Scientist: The target is a DUF1905 domain-containing protein from Actinomycetota, possibly just one domain of it. What is its site like?

Colleague: It has aromatic side chains on strands, bordered by lysine-bearing loops. All structures and binding effects here are a model's predictions, not measurements.

Scientist: The target sequence is MSAVYSFDSELWEWTSKTSWFFLDVPESDADDIEERFGRSAAGFGSVRVEVTIGSSTWQTSIFPSKEKETYVLPVKKAIRTAEQLVAGSVARVELTVIID

The starting design, a 94-residue helical minibinder, is DEEFDEDDDELEEIIAIVIGILMYFKERIAKNADGGEDVDELVSAMADEIVEEVSSNGNPSDVLEIISKVIKKYIKDPEIAQELLNRIKSIIQN

Here is the predicted structure of the unmutated complex.
Amino acid sequence: MSAVYSFDSELWEWTSKTSWFFLDVPESDADDIEERFGRSAAGFGSVRVEVTIGSSTWQTSIFPSKEKETYVLPVKKAIRTAEQLVAGSVARVELTVIID
Amino acid sequence: DEEFDEDDDELEEIIAIVIGILMYFKERIAKNADGGEDVDELVSAMADEIVEEVSSNGNPSDVLEIISKVIKKYIKDPEIAQELLNRIKSIIQN
């Protein structure tokens, strides 16, 4: 059974020598994902997902964040370039959990 | 920089996964840090070193060895280091 979540989230930047970019899954969706899939076969807290933003669809993993009490979704450079996203951009996300 | 003009989405994804796992374990990592006050700098240093070593190599088969070396360099508690490595291996091998 797959589950689909749709939400808006603001892209934020985590910077060291290289910048990394993430979206937060809203707390209500994150709670539902954790309840339904948090003990998946992977067994380590991350959840494999298919993500659509604009015209881009790709697969990645989301990771729990205790500080934010949610999941964080990394957004790779190819997607940011294709969808013209920068820190502060609000993206409409469609997220589908991949069950294996 | 090598003259391969191909972006390596696989390597970028692996590094993002490692960063996510390090962020998830920040509280446990903080207990391991000397002085104990800036876990964000420790995570940044590990991420930067992994990126530098992966960028200079570019071979996916060496990525786990690079990650292991960097984590063991910065995480002195062997139980925490091994737990991080186990989680990273589990994700990357799937």

Following S44K, how does it compare with this parent sequence?

Colleague: It is predicted to bind better, so the edit stays. In binder helix 2, Ser44 rests against the target's Trp14. The longer lysine keeps that contact and reaches target Ser16, which may help, as may new contacts at the binder's N-terminus.

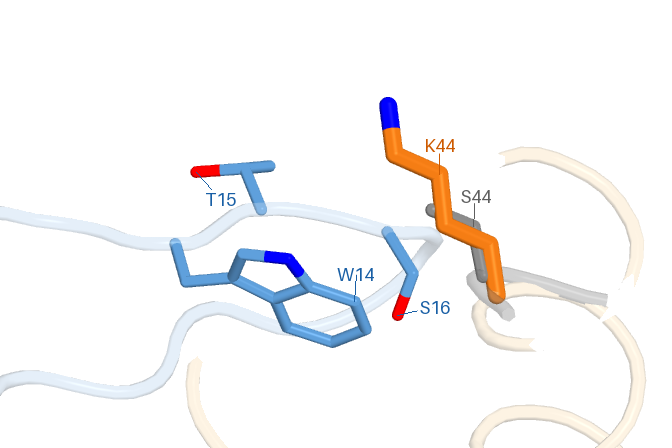
S44K beside Trp14, Thr15 and Ser16, with the old side chain gray, the new one orange and target residues blue. Only one of the repeated predictions is pictured each time, with dashes for its possible hydrogen bonds; the text follows the consensus of the predictions, so the two can differ.

Scientist: How should the E13D mutant rank?

Colleague: Level with the parent sequence in predicted binding, so Glu13 remains. In helix 1, it only grazes target Gln59 and Thr60, and the shorter aspartate merely brushes target Lys76.

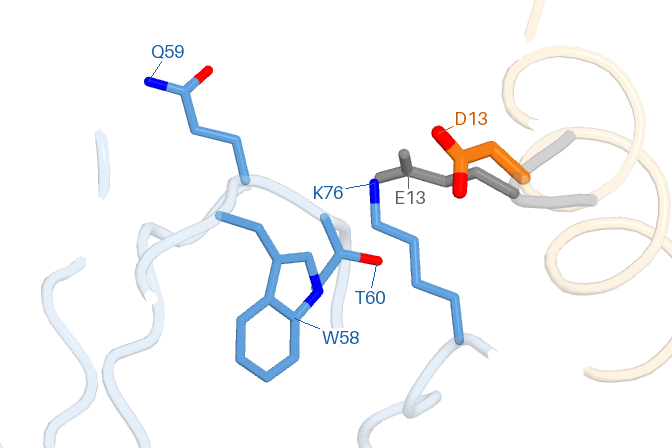
E13D with target Gln59, Thr60 and Lys76.

Scientist: Is the A16Y mutant tighter or looser?

Colleague: Tighter, by prediction, and it becomes the parent sequence. Ala16, in helix 1, contacts only target Trp20. Tyrosine adds the target's Phe22, Pro74 and Lys76, and hydrogen bonds to the backbone of Phe21 and Val75. Its ring probably fills vacant hydrophobic space while its hydroxyl finds polar partners.

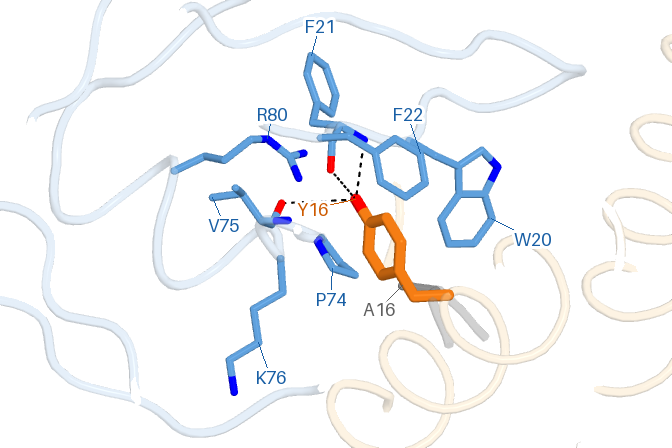
A16Y among target Trp20, Phe21, Phe22, Pro74, Val75 and Lys76.

Scientist: Would K69R be worth keeping?

Colleague: Not especially; predicted binding barely changes. Neither side chain at this helix 3 position holds a contact with the target.

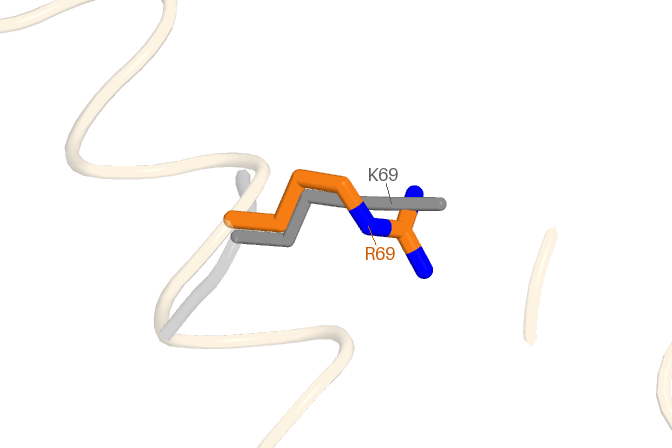
K69R, with no target residue near enough to draw.

Scientist: Would a mutant with E3T, F4K and R87I outcompete the parent sequence?

Colleague: Plausibly not; they are modelled as evenly matched. Loop positions 3 and 4 have no lasting target contact before or after. In helix 4, isoleucine gives up Arg87's hydrogen bond to the target's Ala42 backbone but still lies against target Phe44.

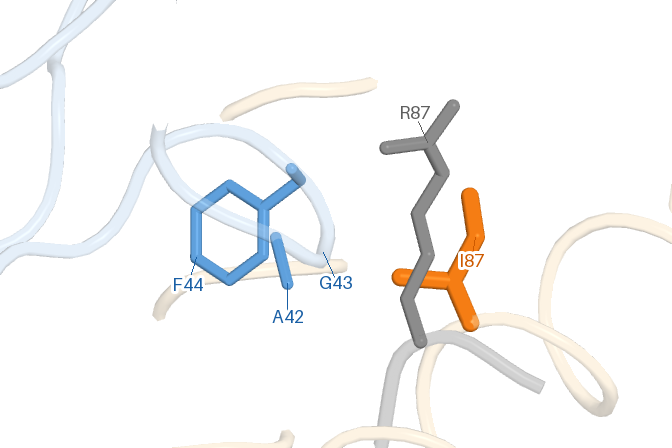
R87I near target Ala42, Gly43 and Phe44.

Scientist: Following E3W, Y24L and V51A, how does binding compare?

Colleague: It is predicted to be comparable, so none is kept. Trp3 newly reaches target Lys17 and Thr18. In helix 1, Leu24 retains target Pro64 but loses the tyrosine's contacts with Phe44 and Lys66, while Ala51 in helix 2 nearly lets go of target Trp20. Gains and losses may cancel.

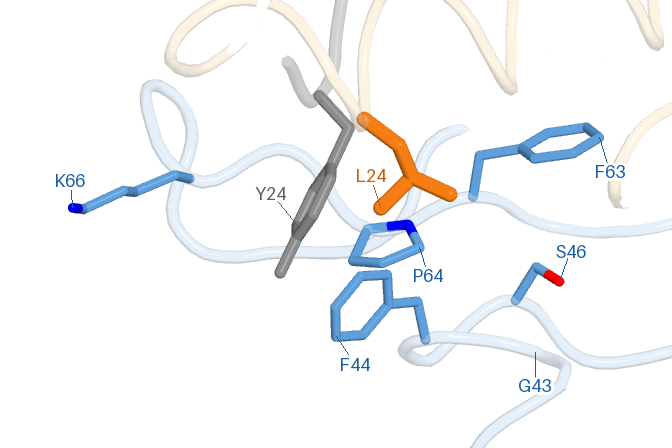
Y24L with target Phe44, Pro64 and Lys66.

Scientist: Where should E12Y rank?

Colleague: Far below the parent sequence in predicted binding, so it is dropped. Glu12, in helix 1, lies along target Lys76 and hydrogen bonds to the Lys77 backbone. Tyrosine trades both for target Trp20, and the binder's Glu13 and Tyr16 also lose Lys76. A carboxylate seems to suit this positively charged spot much better than a ring.

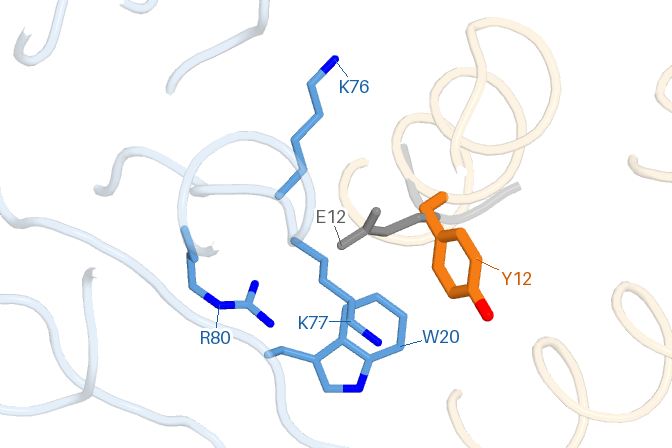
E12Y with target Trp20, Lys76 and Lys77.

Scientist: Do E12K, Y16F and V43R make a tighter or looser binder?

Colleague: Much looser, the model predicts, and all are discarded. It cannot place this mutant reliably, so the new contacts are unknown. The edits reverse a charge beside the target's lysines, remove Tyr16's hydroxyl, and put a charge where helix 2's Val43 meets target Trp14. Any could contribute.

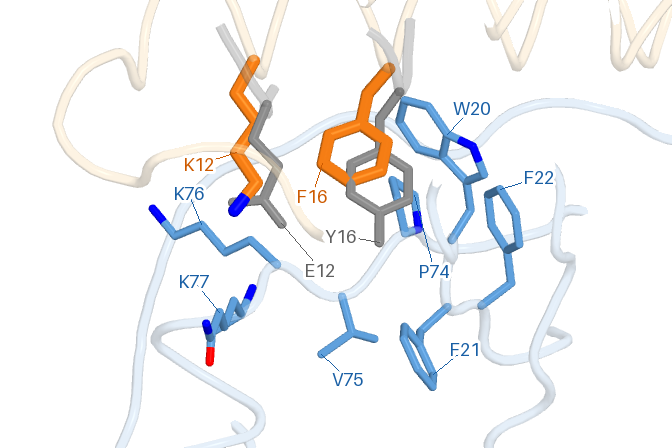
Y16F and E12K with target Trp20, Phe21, Val75, Lys76 and Lys77.

Scientist: Is E3D worth adopting?

Colleague: Not really; expected binding hardly moves. Neither acid in this N-terminal loop engages the target steadily.

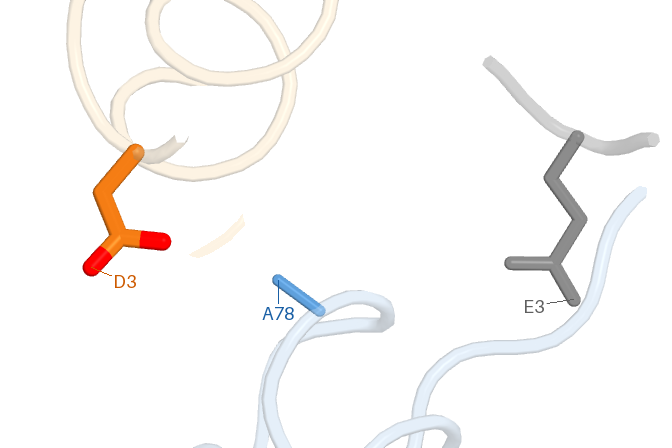
E3D near target Ala78, with the old binder overlaid on the new pose.

Scientist: Would the E13R mutant win the competition for the target?

Colleague: Probably not; the prediction is a tie, and Glu13 stays. It now forms a salt bridge with target Lys76, whereas arginine finds no stable partner. That bridge appears dispensable.

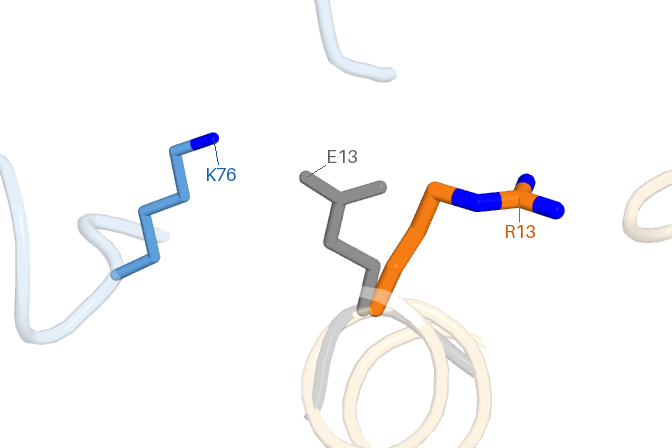
E13R beside target Lys76.

Scientist: How does the binder compare after A47V, V51H and N94Q?

Colleague: It is predicted to bind better, and all three carry forward. In helix 2, valine firms up alanine's glancing contact with target Trp14, and His51 takes over valine's place against target Trp20. Terminal Gln94 just brushes target Ala42, where asparagine had no steady contact. Fuller packing on the tryptophans may explain the gain, but no edit is isolated.

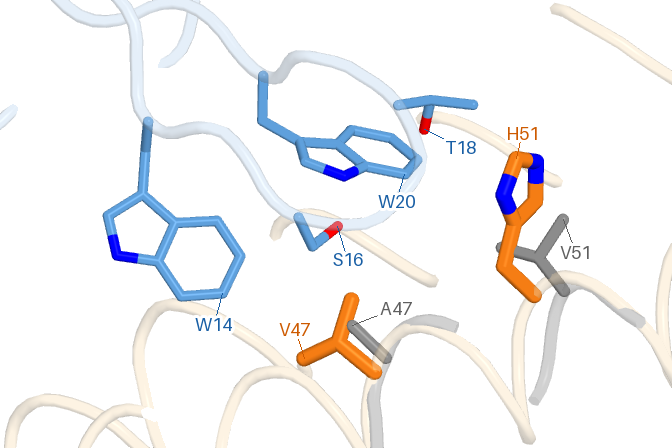
V51H and A47V with target Trp14, Ser16, Thr18 and Trp20.

Scientist: How should G20A, M23L and I91V together rank?

Colleague: Above the parent sequence in predicted binding, so they join it. In helix 1, Ala20 settles against target Phe63 and Leu23 against target Trp14, which glycine and methionine only skimmed. Alanine also generally favors a helix more than glycine does. In helix 4, Val91 meets target Phe63, whereas isoleucine met Phe44. The fit looks snugger, though the credit cannot be divided.

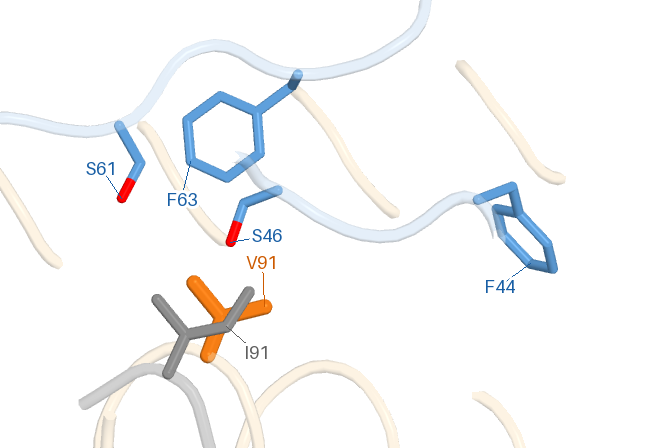
I91V with target Phe44 and Phe63.

Scientist: Is the mutant with L23Y, V47G and R87W tighter or looser?

Colleague: It is predicted to be far looser and is set aside. Tyr23 leaves target Trp14 to hydrogen bond with Glu67, and Gly47 loses Trp14 too. Trp87 covers target Gly43 and Phe44, improving on arginine's now faint contact. Uncovering Trp14, perhaps with glycine weakening helix 2, may outweigh that.

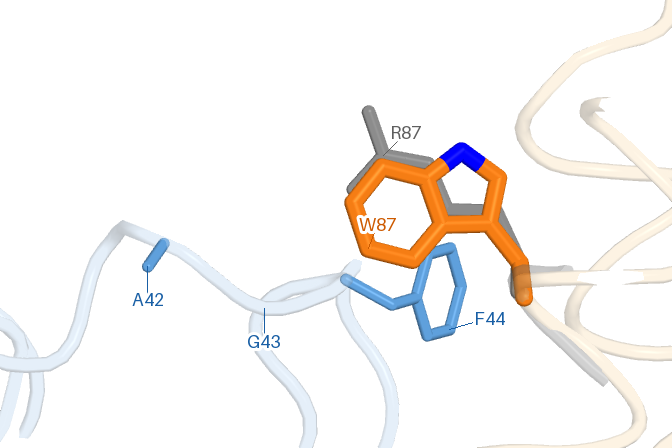
R87W beside target Ala42, Gly43 and Phe44.

Scientist: Would E52N be worth keeping?

Colleague: Not particularly; modelled binding is about the same. Glu52, in helix 2, forms a salt bridge with target Lys17, and neutral asparagine loses it. Water may compete with that pairing enough to limit its value.

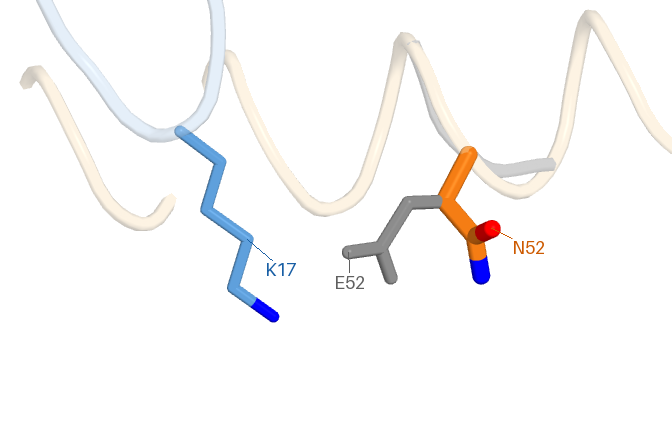
E52N with target Lys17.

Scientist: Would S56A outcompete the parent sequence?

Colleague: Plausibly not; the model has them even. Neither serine nor alanine at this helix 2 position keeps hold of the target.

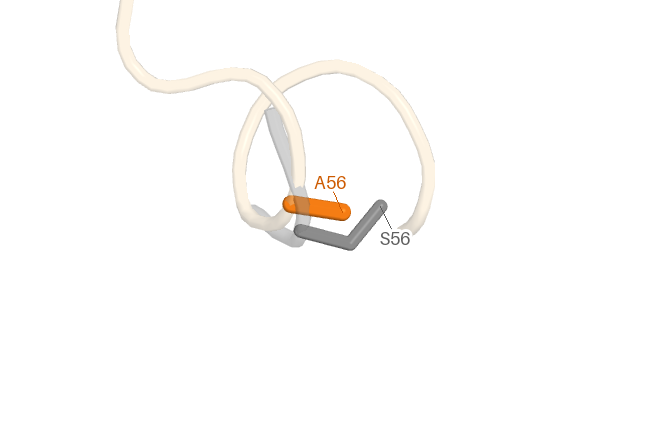
S56A, with no target residue in drawing range.

Scientist: And how does I80L compare?

Colleague: Predicted binding is similar, so isoleucine remains. This swaps hydrophobic isomers in helix 4, and neither has a persistent target contact.

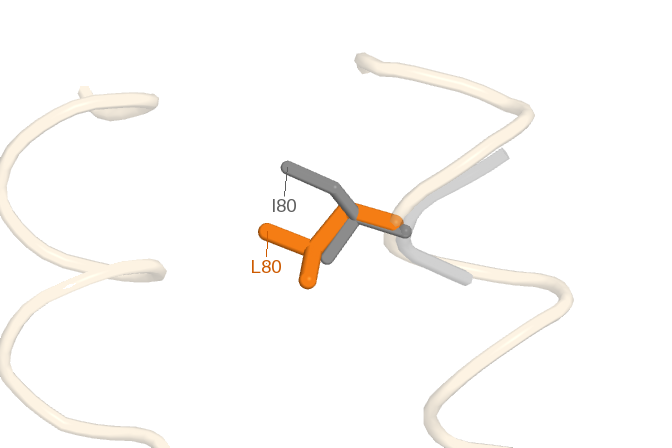
I80L, with no target residue close enough to show.

Scientist: Where does a mutant with Y16L, A20M and V47P rank?

Colleague: Far below the parent sequence in expected binding, so it is rejected. Leu16 still touches the target's aromatics but lacks tyrosine's hydrogen bonds to the backbone. Met20 spreads from target Phe63 onto Phe22 and Phe44. Pro47 abandons target Trp14 and may distort helix 2. The binder's Glu12 also loses its hold. The cause is not isolated, but added hydrophobic contact apparently cannot make up for these losses.

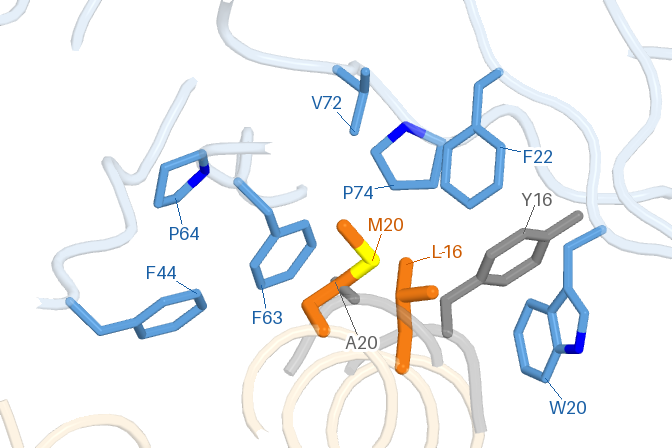
Y16L and A20M among target Trp20, Phe22, Phe44, Phe63 and Pro74.

Scientist: Do I17T, H51A and S56E tighten or loosen binding?

Colleague: Neither; predicted affinity matches the parent sequence, which stands. In helix 1, Thr17 preserves isoleucine's contact with target Phe63. Ala51 only skims target Trp20, and Glu56, like serine, has no steady partner. Histidine at 51 therefore seems inessential.

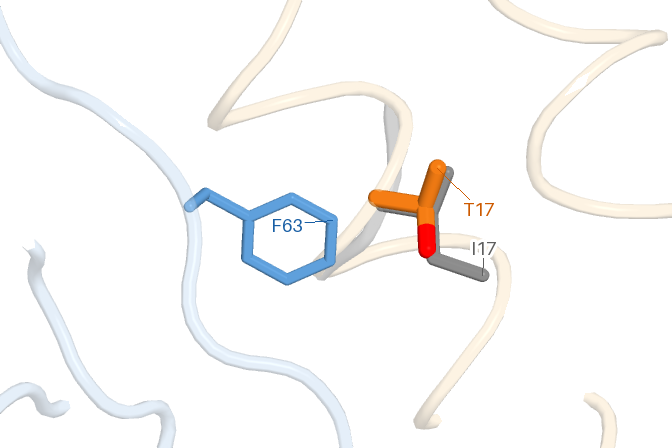
I17T against target Phe63.

Scientist: Is D40E worth adopting?

Colleague: Not especially; computed binding barely shifts. The longer glutamate in helix 2 hydrogen bonds to target Trp14, where aspartate had no stable contact, but with no evident benefit.

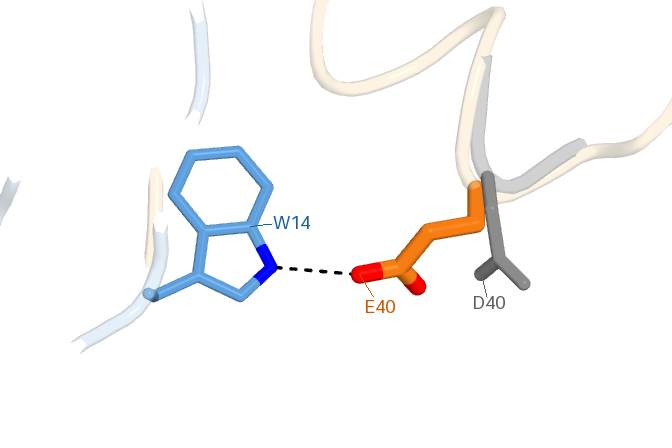
D40E beside target Trp14.

Scientist: Which design is best overall?

Colleague: The one carrying A16Y, G20A, M23L, S44K, A47V, V51H, I91V and N94Q. It is predicted to bind far better than the start, with a confidently modelled interface.

Its sequence is DEEFDEDDDELEEIIYIVIAILLYFKERIAKNADGGEDVDELVKAMVDEIHEEVSSNGNPSDVLEIISKVIKKYIKDPEIAQELLNRIKSVIQQ

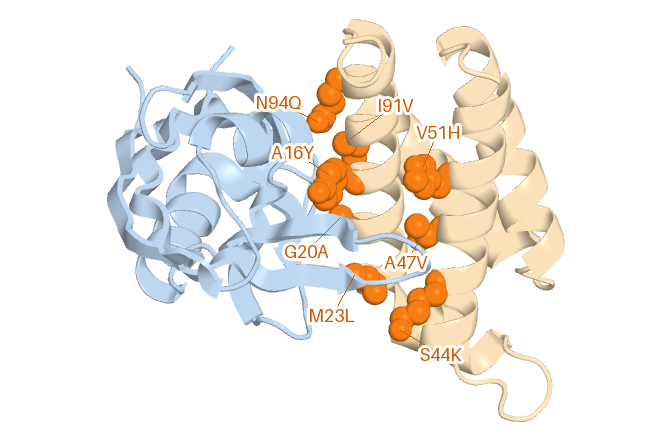
The final complex, with the target pale blue, the binder pale orange and side chains changed from the start as orange spheres.

Scientist: What does this target want from a binder?

Colleague: The predictions favor glutamate at binder position 12, holding the target's Lys76 and Lys77 backbone, and tyrosine at 16, combining aromatic packing with hydrogen bonds to the target's backbone. Lysine at 44, lying across target Trp14 and Ser16, also helps.

Around these, they favor modest hydrophobic side chains: Leu23 and Val47 on target Trp14, and Ala20 and Val91 on target Phe63, although that evidence comes from combined edits. The salt bridges from binder positions 13 and 52 appear optional, and edits away from the interface change little.

They argue against tyrosine at 12. Less certainly, since other edits came along, avoid a positive charge at 12 or 43, losing the hydroxyl at 16, bulkier residues at 20 or 23, and glycine or proline at 47.